Scientist: The target is a bacterial DinB-like domain-containing protein.

Target sequence: MEPRAIIVELKRNRAVFKHLLEGIPLEIRKWKPNPEKWCLLEIVCHLLDEEVEDFRERVRHVLQTPDFPLKPFDQLAWPVERSYLSQDFDEILMKFLKERNASVIWLYSLNNPNWNSKVTHQGLGEVSAKSFLVNWLAHDYHHIRQINSLKYDYLRFKSGDDLTYAGNW

Starting binder: RRRRRFRSRPADREARRGLTPADAREIERRVRYDYAAGFLDDDDDRRFFFVLYRPDFLFDVEAYHERDDDGDDEYYAAVRLRRRR

Modelled complex:
């Protein structure tokens, strides 16, 4: 799949996230299907942090400074360290959509980038800039699925109905 | 009320000898995170793998799900020692 085609999909997904999340009633934003799963607020906070500090930064790093080691981070700690459950949902969503737009603008501004540029990732071995770009798009699809699953669970919870007439989820 | 447990299990003797209690806690922390973040699901038989990096060795981790007789969900991380190249 060509890098340009991936960038087009990242741009399209900005609108997808906006329509999935904008204007959601207050009662669903912190609702959890069980205590071990994230709510929508936590997902939006995660999307913002991963956009800025993970995928965009990783792609930039491999394209611009491949000879330097990747800076480690512990995304597992961020929900607590950054108080995800205390954040304002609308504010964080607006920030994520702004950062995605900035990401797309930046990606389009690249002049003949070397997508085959590679770094050593301590856990994954050699990883190319193209691989981080592809995984950036895969990450979108994971969280779009997660958002829809949470909405489906909330619909089941709120309605008290059996939803299998629409098919097994 | 269903409970969720996140466990590590060494898959072989080499992993058992090399897997410290700190490594086990980190693996369980990662599996719990992946569940929270939607990469694992109670009703999905999908398995995923990740590698736990340490200076001296790597661990391959396969996570999978079982539902016990009480209806509680347990997520297991089967851990194998990968030799460094």
């Amino acid at each position: 799949m060509e890098p340009r085609a991936i960038i087009v999909e990242l741009k399209r997904n900005r609108a997808v996230f906006k329509h999935l999340l904008e204007g959601i009633p207050l009662e669903i934003r912190k609702w959890k299907p069980n205590p071990e799963k994230w709510c929508l607020l936590e997902i939006v906070c995660h999307l913002l942090d991963e956009e800025v500090e993970d995928f965009r930064e990783r792609v930039r790093h491999v394209l611009q400074t491949p000879d330097f080691p990747l800076k480690p981070f512990d995304q597992l700690a961020w929900p607590v360290e950054r108080s995800y459950l205390s954040q304002d949902f609308d504010e964080i969503l607006m920030k994520f959509l702004k950062e995605r737009n900035a990401s797309v603008i930046w990606l389009y501004s690249l002049n003949n980038p070397n997508w085959n540029s590679k770094v050593t990732h301590q856990g994954l071995g050699e990883v190319s800039a193209k691989s981080f770009l592809v995984n950036w798009l895969a990450h979108d699809y994971h969280h779009i699925r997660q958002i829809n699953s949470l909405k489906y669970d909330y619909l089941r919870f709120k309605s008290g109905d059996d939803l299998t007439y629409a098919g097994n989820w | 009320r269903r409970r969720r447990r996140f466990r590590s299990r060494p898959a072989d003797r080499e992993a058992r000898r090399g897997l410290t209690p700190a490594d086990a806690r980190e693996i369980e922390r990662r599996v719990r995170y992946d569940y929270a973040a939607g990469f694992l699901d109670d009703d999905d038989d999908r398995r995923f793998f990740f590698v736990l990096y340490r200076p001296d060795f790597l661990f391959d981790v396969e996570a999978y799900h079982e539902r016990d007789d009480d209806g509680d969900d347990e997520y297991y991380a089967a851990v194998r020692l990968r030799r460094r190249r």

None of these binders has been made or tested, so all structures and binding effects are predictions.

Binder residue E26, in the second helix, only grazes the target's L76. Is the E26R variant worth pursuing for binding?

Colleague: No, it is predicted to bind worse, and the starting design remains the reference. The variant has no reliable placement on the target. The mutation puts another positive charge near the binder's R29 and R30, which might unsettle the helix, but the faint original contact explains little.

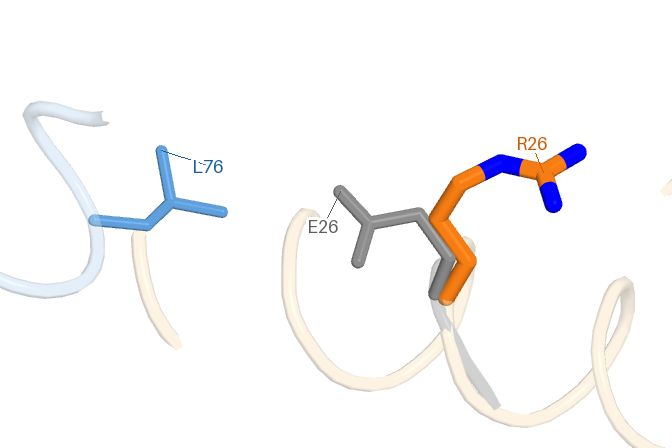
E26R beside target L76, with the old side chain in gray, the new one in orange and target residues in blue. In every panel, a dashed line is a polar contact in that particular model; the description keeps to bonds found in a majority of the models.

Scientist: The binder's loop residue F39 rests against target H142. If I introduce F39Y, what happens to binding?

Colleague: Predicted binding increases, so this variant becomes the reference. Y39 still rests against H142, while the salt bridge between binder D44 and target R145 disappears. Tyrosine keeps the aromatic ring and adds a hydroxyl, which may suit this histidine-rich part of the target, although no new hydrogen bond from it accounts for the gain.

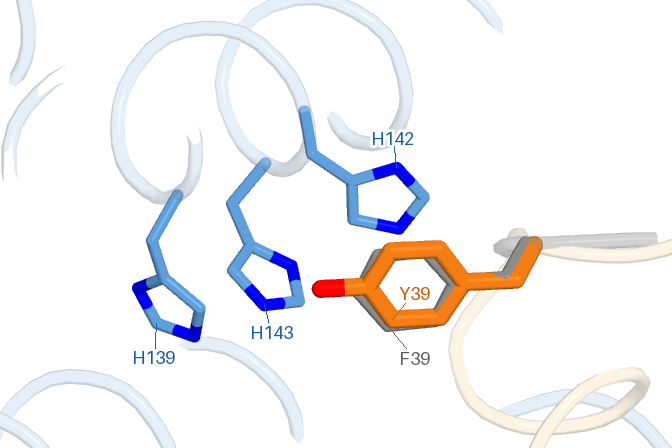
F39Y with target residues H139, H142 and H143.

Scientist: In the binder's second helix, A36 lies against target W38, and its backbone forms hydrogen bonds with the W38 backbone and target Q146. Would A36N likely compromise the binder's hold?

Colleague: Yes, the hold is expected to weaken. N36 keeps both interactions with W38 and adds a hydrogen bond to the backbone of target E36, but the bond to Q146 is gone. The larger side chain may nudge the helix away from the position where its backbone bonds best.

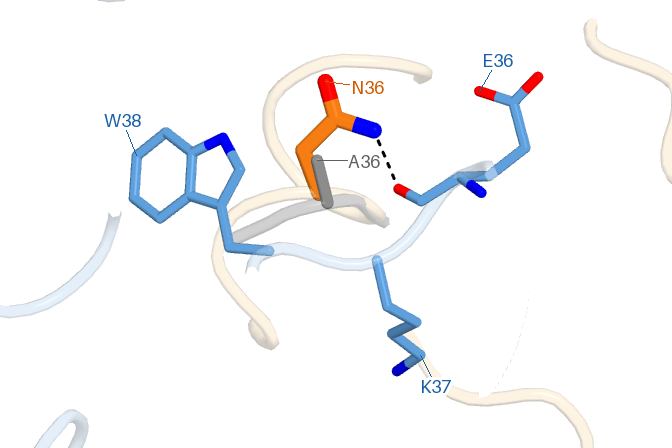
A36N with target residues E36, K37 and W38.

Scientist: Just past that helix, binder G38 makes glancing contact with target H142, R145 and Q146. Is G38Y worth pursuing?

Colleague: No, its predicted binding is far worse, and no dependable bound structure emerges. Glycine fits tight spaces and adopts backbone angles that are costly for other residues. A tyrosine could crowd the target or distort the turn leading out of the helix.

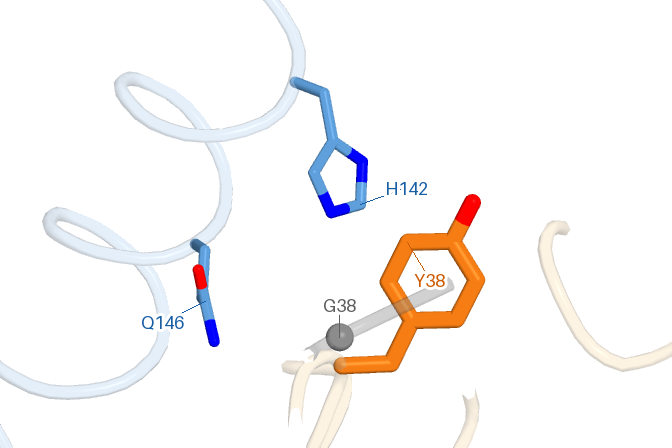
G38Y overlaid on the reference pose, with target H142 and Q146.

Scientist: Binder Y35, in the second helix, hydrogen-bonds to target N34 and lies across target E36 and K37. What happens to binding with Y35H?

Colleague: Computed binding drops sharply. The pose is too uncertain to assign contacts to H35. Histidine is shorter and more polar than tyrosine, so it may be unable to reach N34 while also covering the rest of that target loop.

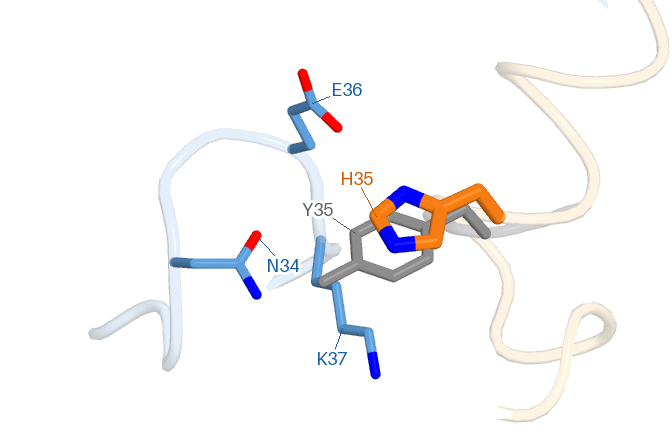
Y35H with target residues N34, E36 and K37.

Scientist: Back at binder A36, with its packing against target W38 and backbone bonds to W38 and Q146, would A36R loosen the hold?

Colleague: Yes, the prediction is a weaker hold. R36 keeps the W38 interactions and both packs and forms a salt bridge with target E36, while binder Y39 gains hydrogen bonds to target H139 and H143. However, the arginine sits near the target's positively charged K32 and loses the Q146 bond. Binder F6 also leaves target E36, and binder A37 loses a backbone bond to target H142. As with asparagine, the added polar contacts seem not to repay a disturbed fit.

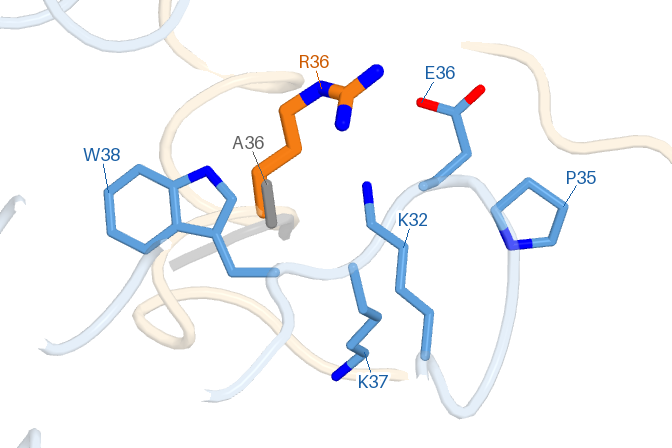
A36R with target residues K32, P35, E36, K37 and W38.

Scientist: Binder Y39 leans on target H142, and loop residue D44 has no lasting target contact in the reference. Is a variant combining Y39F and D44R worth pursuing?

Colleague: No, it is modelled to bind worse. F39 still meets H142, but R44 comes close to target R145, and the backbone bond from binder A37 to H142 is lost. Undoing the favorable tyrosine mutation probably contributes. Repulsion between the arginines may too, though this pair cannot separate the effects.

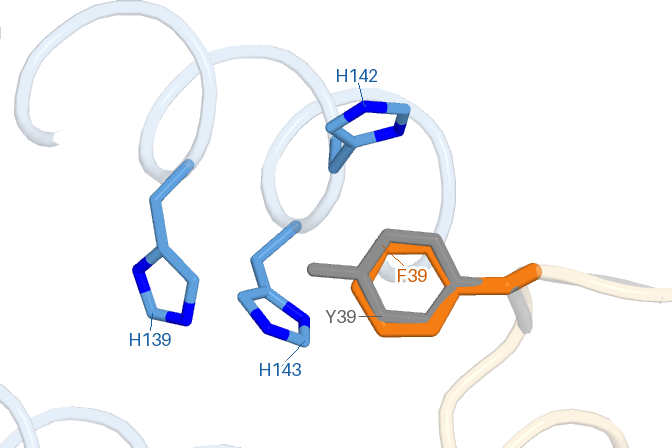
Y39F with target residues H139, H142 and H143.

Scientist: R1, at the binder's amino terminus, has no stable contact with the target. Suppose I introduce R1M. What does binding do?

Colleague: It is predicted to increase, and the reference now carries R1M along with F39Y. M1 makes no stable target contact either, so the interface offers no explanation for the gain.

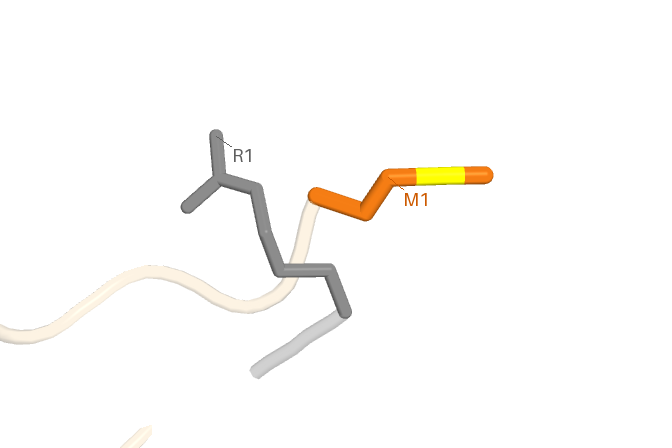
R1M, with the earlier binder overlaid on the variant's pose and no target residue near enough to draw.

Scientist: Binder A37 ends the second helix, touching target W38 and bonding through its backbone to target H142 and Q146. Would A37M compromise the hold?

Colleague: Yes, the modelled hold weakens. M37 retains those contacts, the backbones of binder Y35 and L40 gain bonds to target K37, and binder Y53 meets target L124. Yet binder A36 loses its backbone bond to Q146, the same bond missing with A36N and A36R. Making room for methionine may shift a helix that was already well seated.

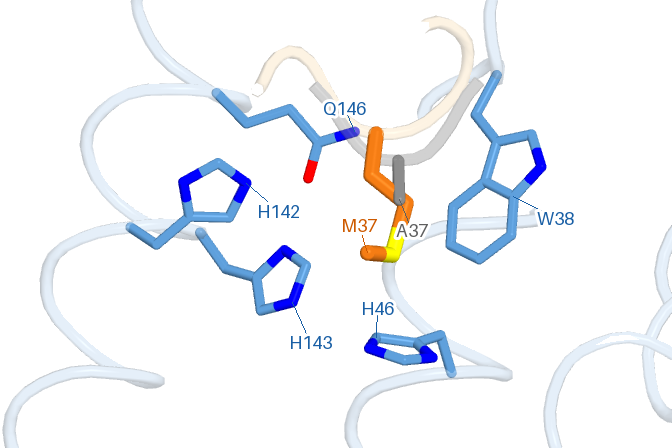
A37M with target residues W38, H46, H142, H143 and Q146.

Scientist: Take A36V and G38Y together. Binder A36 engages target W38 and Q146, while binder G38 brushes target H142, R145 and Q146. Is that variant worth pursuing?

Colleague: No, binding is expected to be much worse, and the binder cannot be placed with confidence. G38Y alone has a similarly large predicted cost, so it may be sufficient here. Valine does not rescue it, and the separate effect of A36V is unknown.

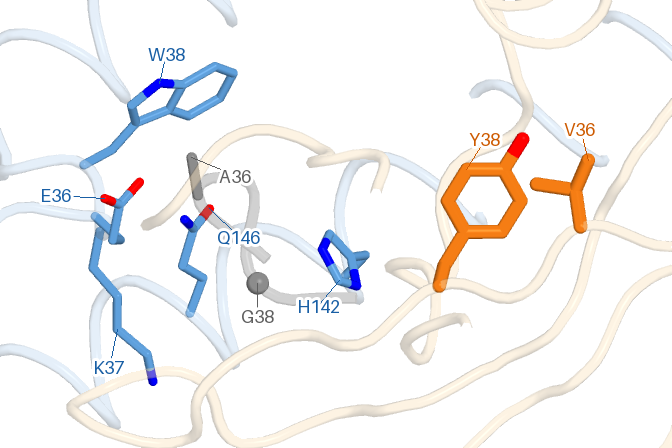
A36V and G38Y overlaid on the reference pose, with target E36, K37, W38, H142 and Q146.

Scientist: Y53, in the binder's second strand, lies against target Q122 and G123, whereas E74, in its fourth strand, has no persistent target contact. What happens if I introduce Y53P and E74V?

Colleague: Predicted binding increases, and both mutations join the reference. P53 touches Q122 but no longer G123, and V74 has no persistent target partner. A large aromatic side chain apparently isn't essential at position 53. The contacts don't explain the improvement, however, and neither mutation can be credited alone.

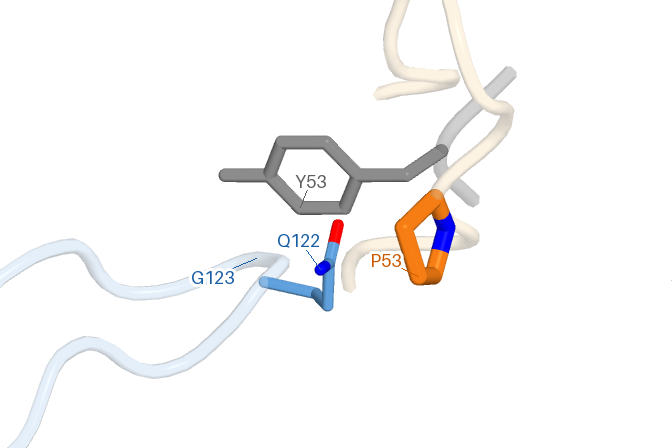
Y53P with target residues Q122 and G123.

Scientist: Target E36 is flanked by binder F6, which packs against it from the first strand, and binder R32, which forms a salt bridge from the second helix. Would F6H with R32Y compromise the hold?

Colleague: Yes, severely in the prediction, with no trustworthy pose left to inspect. Tyrosine cannot supply arginine's positive charge, and histidine offers less nonpolar surface than phenylalanine. Either change, or both, could undermine the grip on E36.

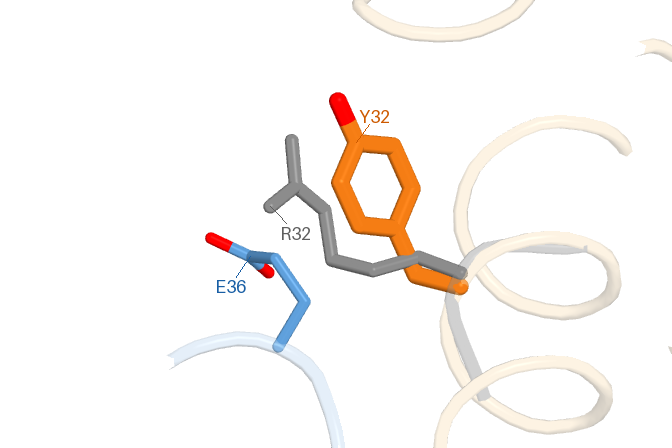
R32Y beside target E36.

Scientist: The binder's loop residue D45 has no regular partner on the target. Is D45R worth pursuing?

Colleague: Not for binding, which is computed to be about the same, so the reference keeps D45. R45 finds no regular partner either, which probably explains why reversing the charge matters so little.

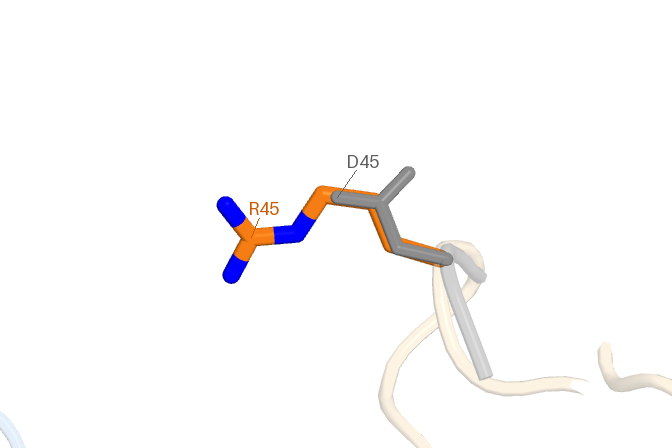
D45R, with no target residue close enough to show.

Scientist: F48, in the binder's second strand, also lacks a consistent target contact. What happens to binding with F48A?

Colleague: Predicted binding stays roughly where it is, and the mutation is not carried forward. A48 likewise makes no consistent contact. The ring seems dispensable for the interface, though that says little about its role in the binder's own stability.

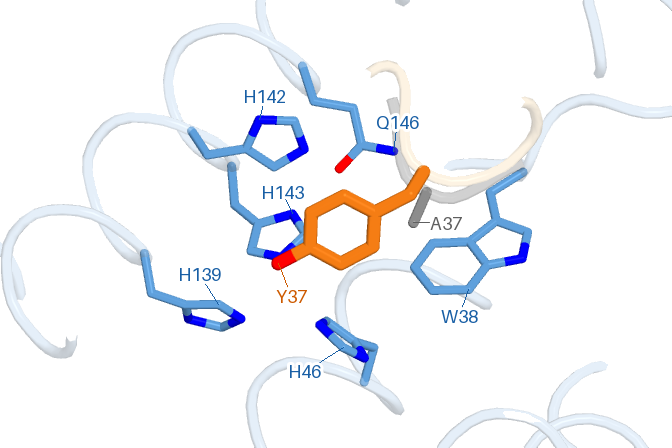
F48A, with no target residue within drawing distance.

Scientist: Return to binder A37, tucked against target W38 with backbone bonds to target H142 and Q146. Would A37Y weaken the hold?

Colleague: Yes, the expected hold is far weaker, and the bound arrangement becomes uncertain. Methionine is already unfavorable here, and a bulky, rigid ring is probably harder still to accommodate. Both variants suggest that this position needs a small side chain.

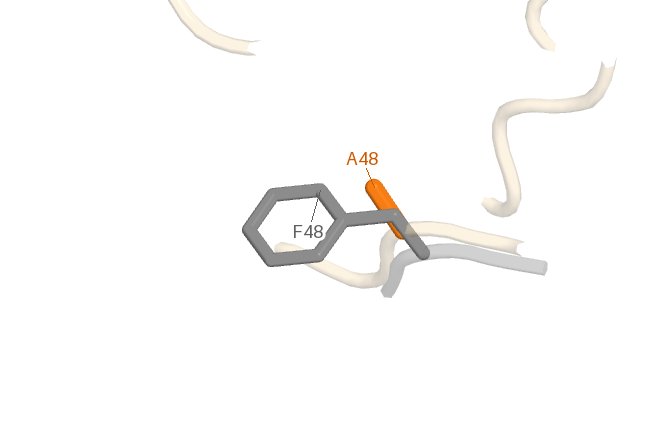
A37Y with target residues W38, H46, H139, H142, H143 and Q146.

Scientist: Again, binder F6 packs against target E36 and binder R32 pairs with its charge. Is F6Y combined with R32A worth pursuing?

Colleague: No, it is predicted to bind worse. Y6 hydrogen-bonds to E36 in place of the earlier packing, and A32 has no lasting target contact. A neutral hydrogen bond may be a poor substitute for the salt bridge. Still, both variants that remove R32 also change F6, so the cost cannot be assigned to either position.

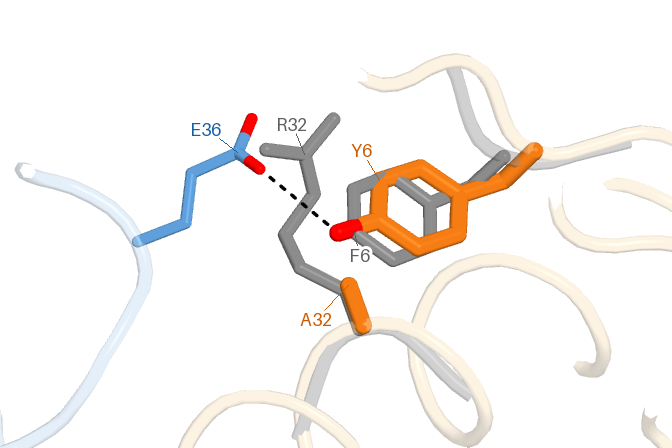
F6Y and R32A beside target E36.

Scientist: R4, in the binder's first strand, rests against target N34. If I introduce R4E, what happens to binding?

Colleague: Modelled binding decreases, so R4 stays. E4 has no stable target contact, and a salt bridge gained between binder D41 and target K37 does not compensate. Glutamate may be too short to pack as arginine does, and its charge may suit the neighborhood of target E36 poorly.

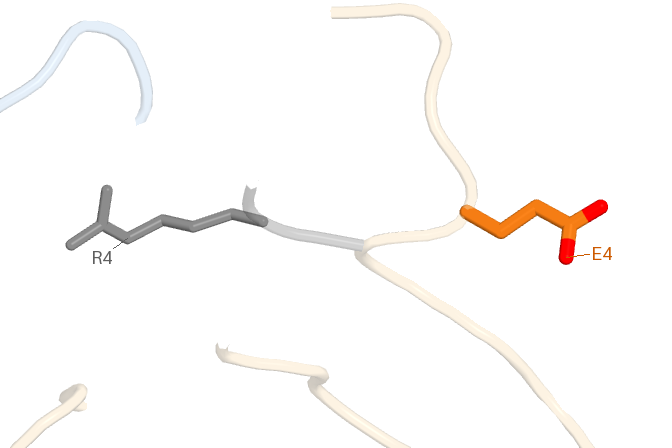
R4E, with the earlier binder overlaid on the variant's pose and no target residue near enough to draw.

Scientist: Which design comes out best overall?

Colleague: The one carrying R1M, F39Y, Y53P and E74V. It is predicted to bind far better than the starting design, and its interface is modelled with confidence.

Final binder: MRRRRFRSRPADREARRGLTPADAREIERRVRYDYAAGYLDDDDDRRFFFVLPRPDFLFDVEAYHERDDDGDDVYYAAVRLRRRR

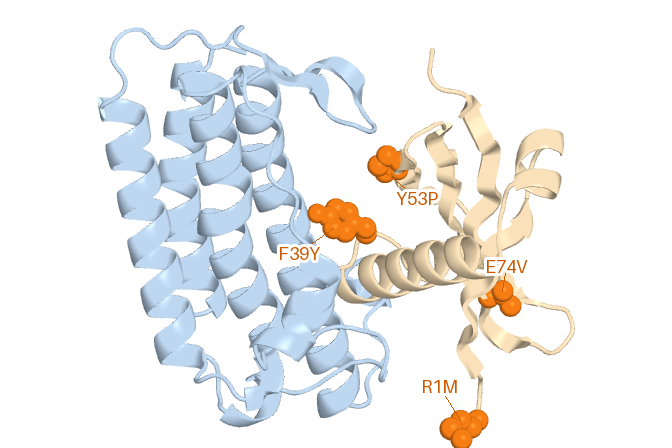
The final complex, with the target in pale blue, the binder in pale orange and side chains that differ from the start as orange spheres.

Scientist: What does this target want from a binder?

Colleague: The predictions favor a helix seated closely against target W38. Small side chains at binder A36 and A37 appear to let the backbone bond to target W38, H142 and Q146. The following loop favors glycine at 38 and tyrosine over phenylalanine at 39, against target H142.

Along the target loop from N34 to K37, the favored binder residues are Y35 for packing and hydrogen bonding, R4 against N34, and the aromatic F6 and positive R32 around E36, a pair assessed only together. Binder R29 forms a salt bridge with target D74 and joins R30 and Y33 against target L76, though no variant probes these positions. Binder V51, P53 and R84 meet target Q122 and G123, with P53 supported only in combination with V74. Binder M1 is favored for no evident interface reason, while D45R and F48A make little difference.

The predictions argue against enlarging binder positions 36 to 38, replacing Y35 with histidine, disrupting the F6 and R32 pair, or reversing the charge at positions 4 and 26. They favor keeping the helix's close backbone fit, even when a larger side chain offers extra contacts.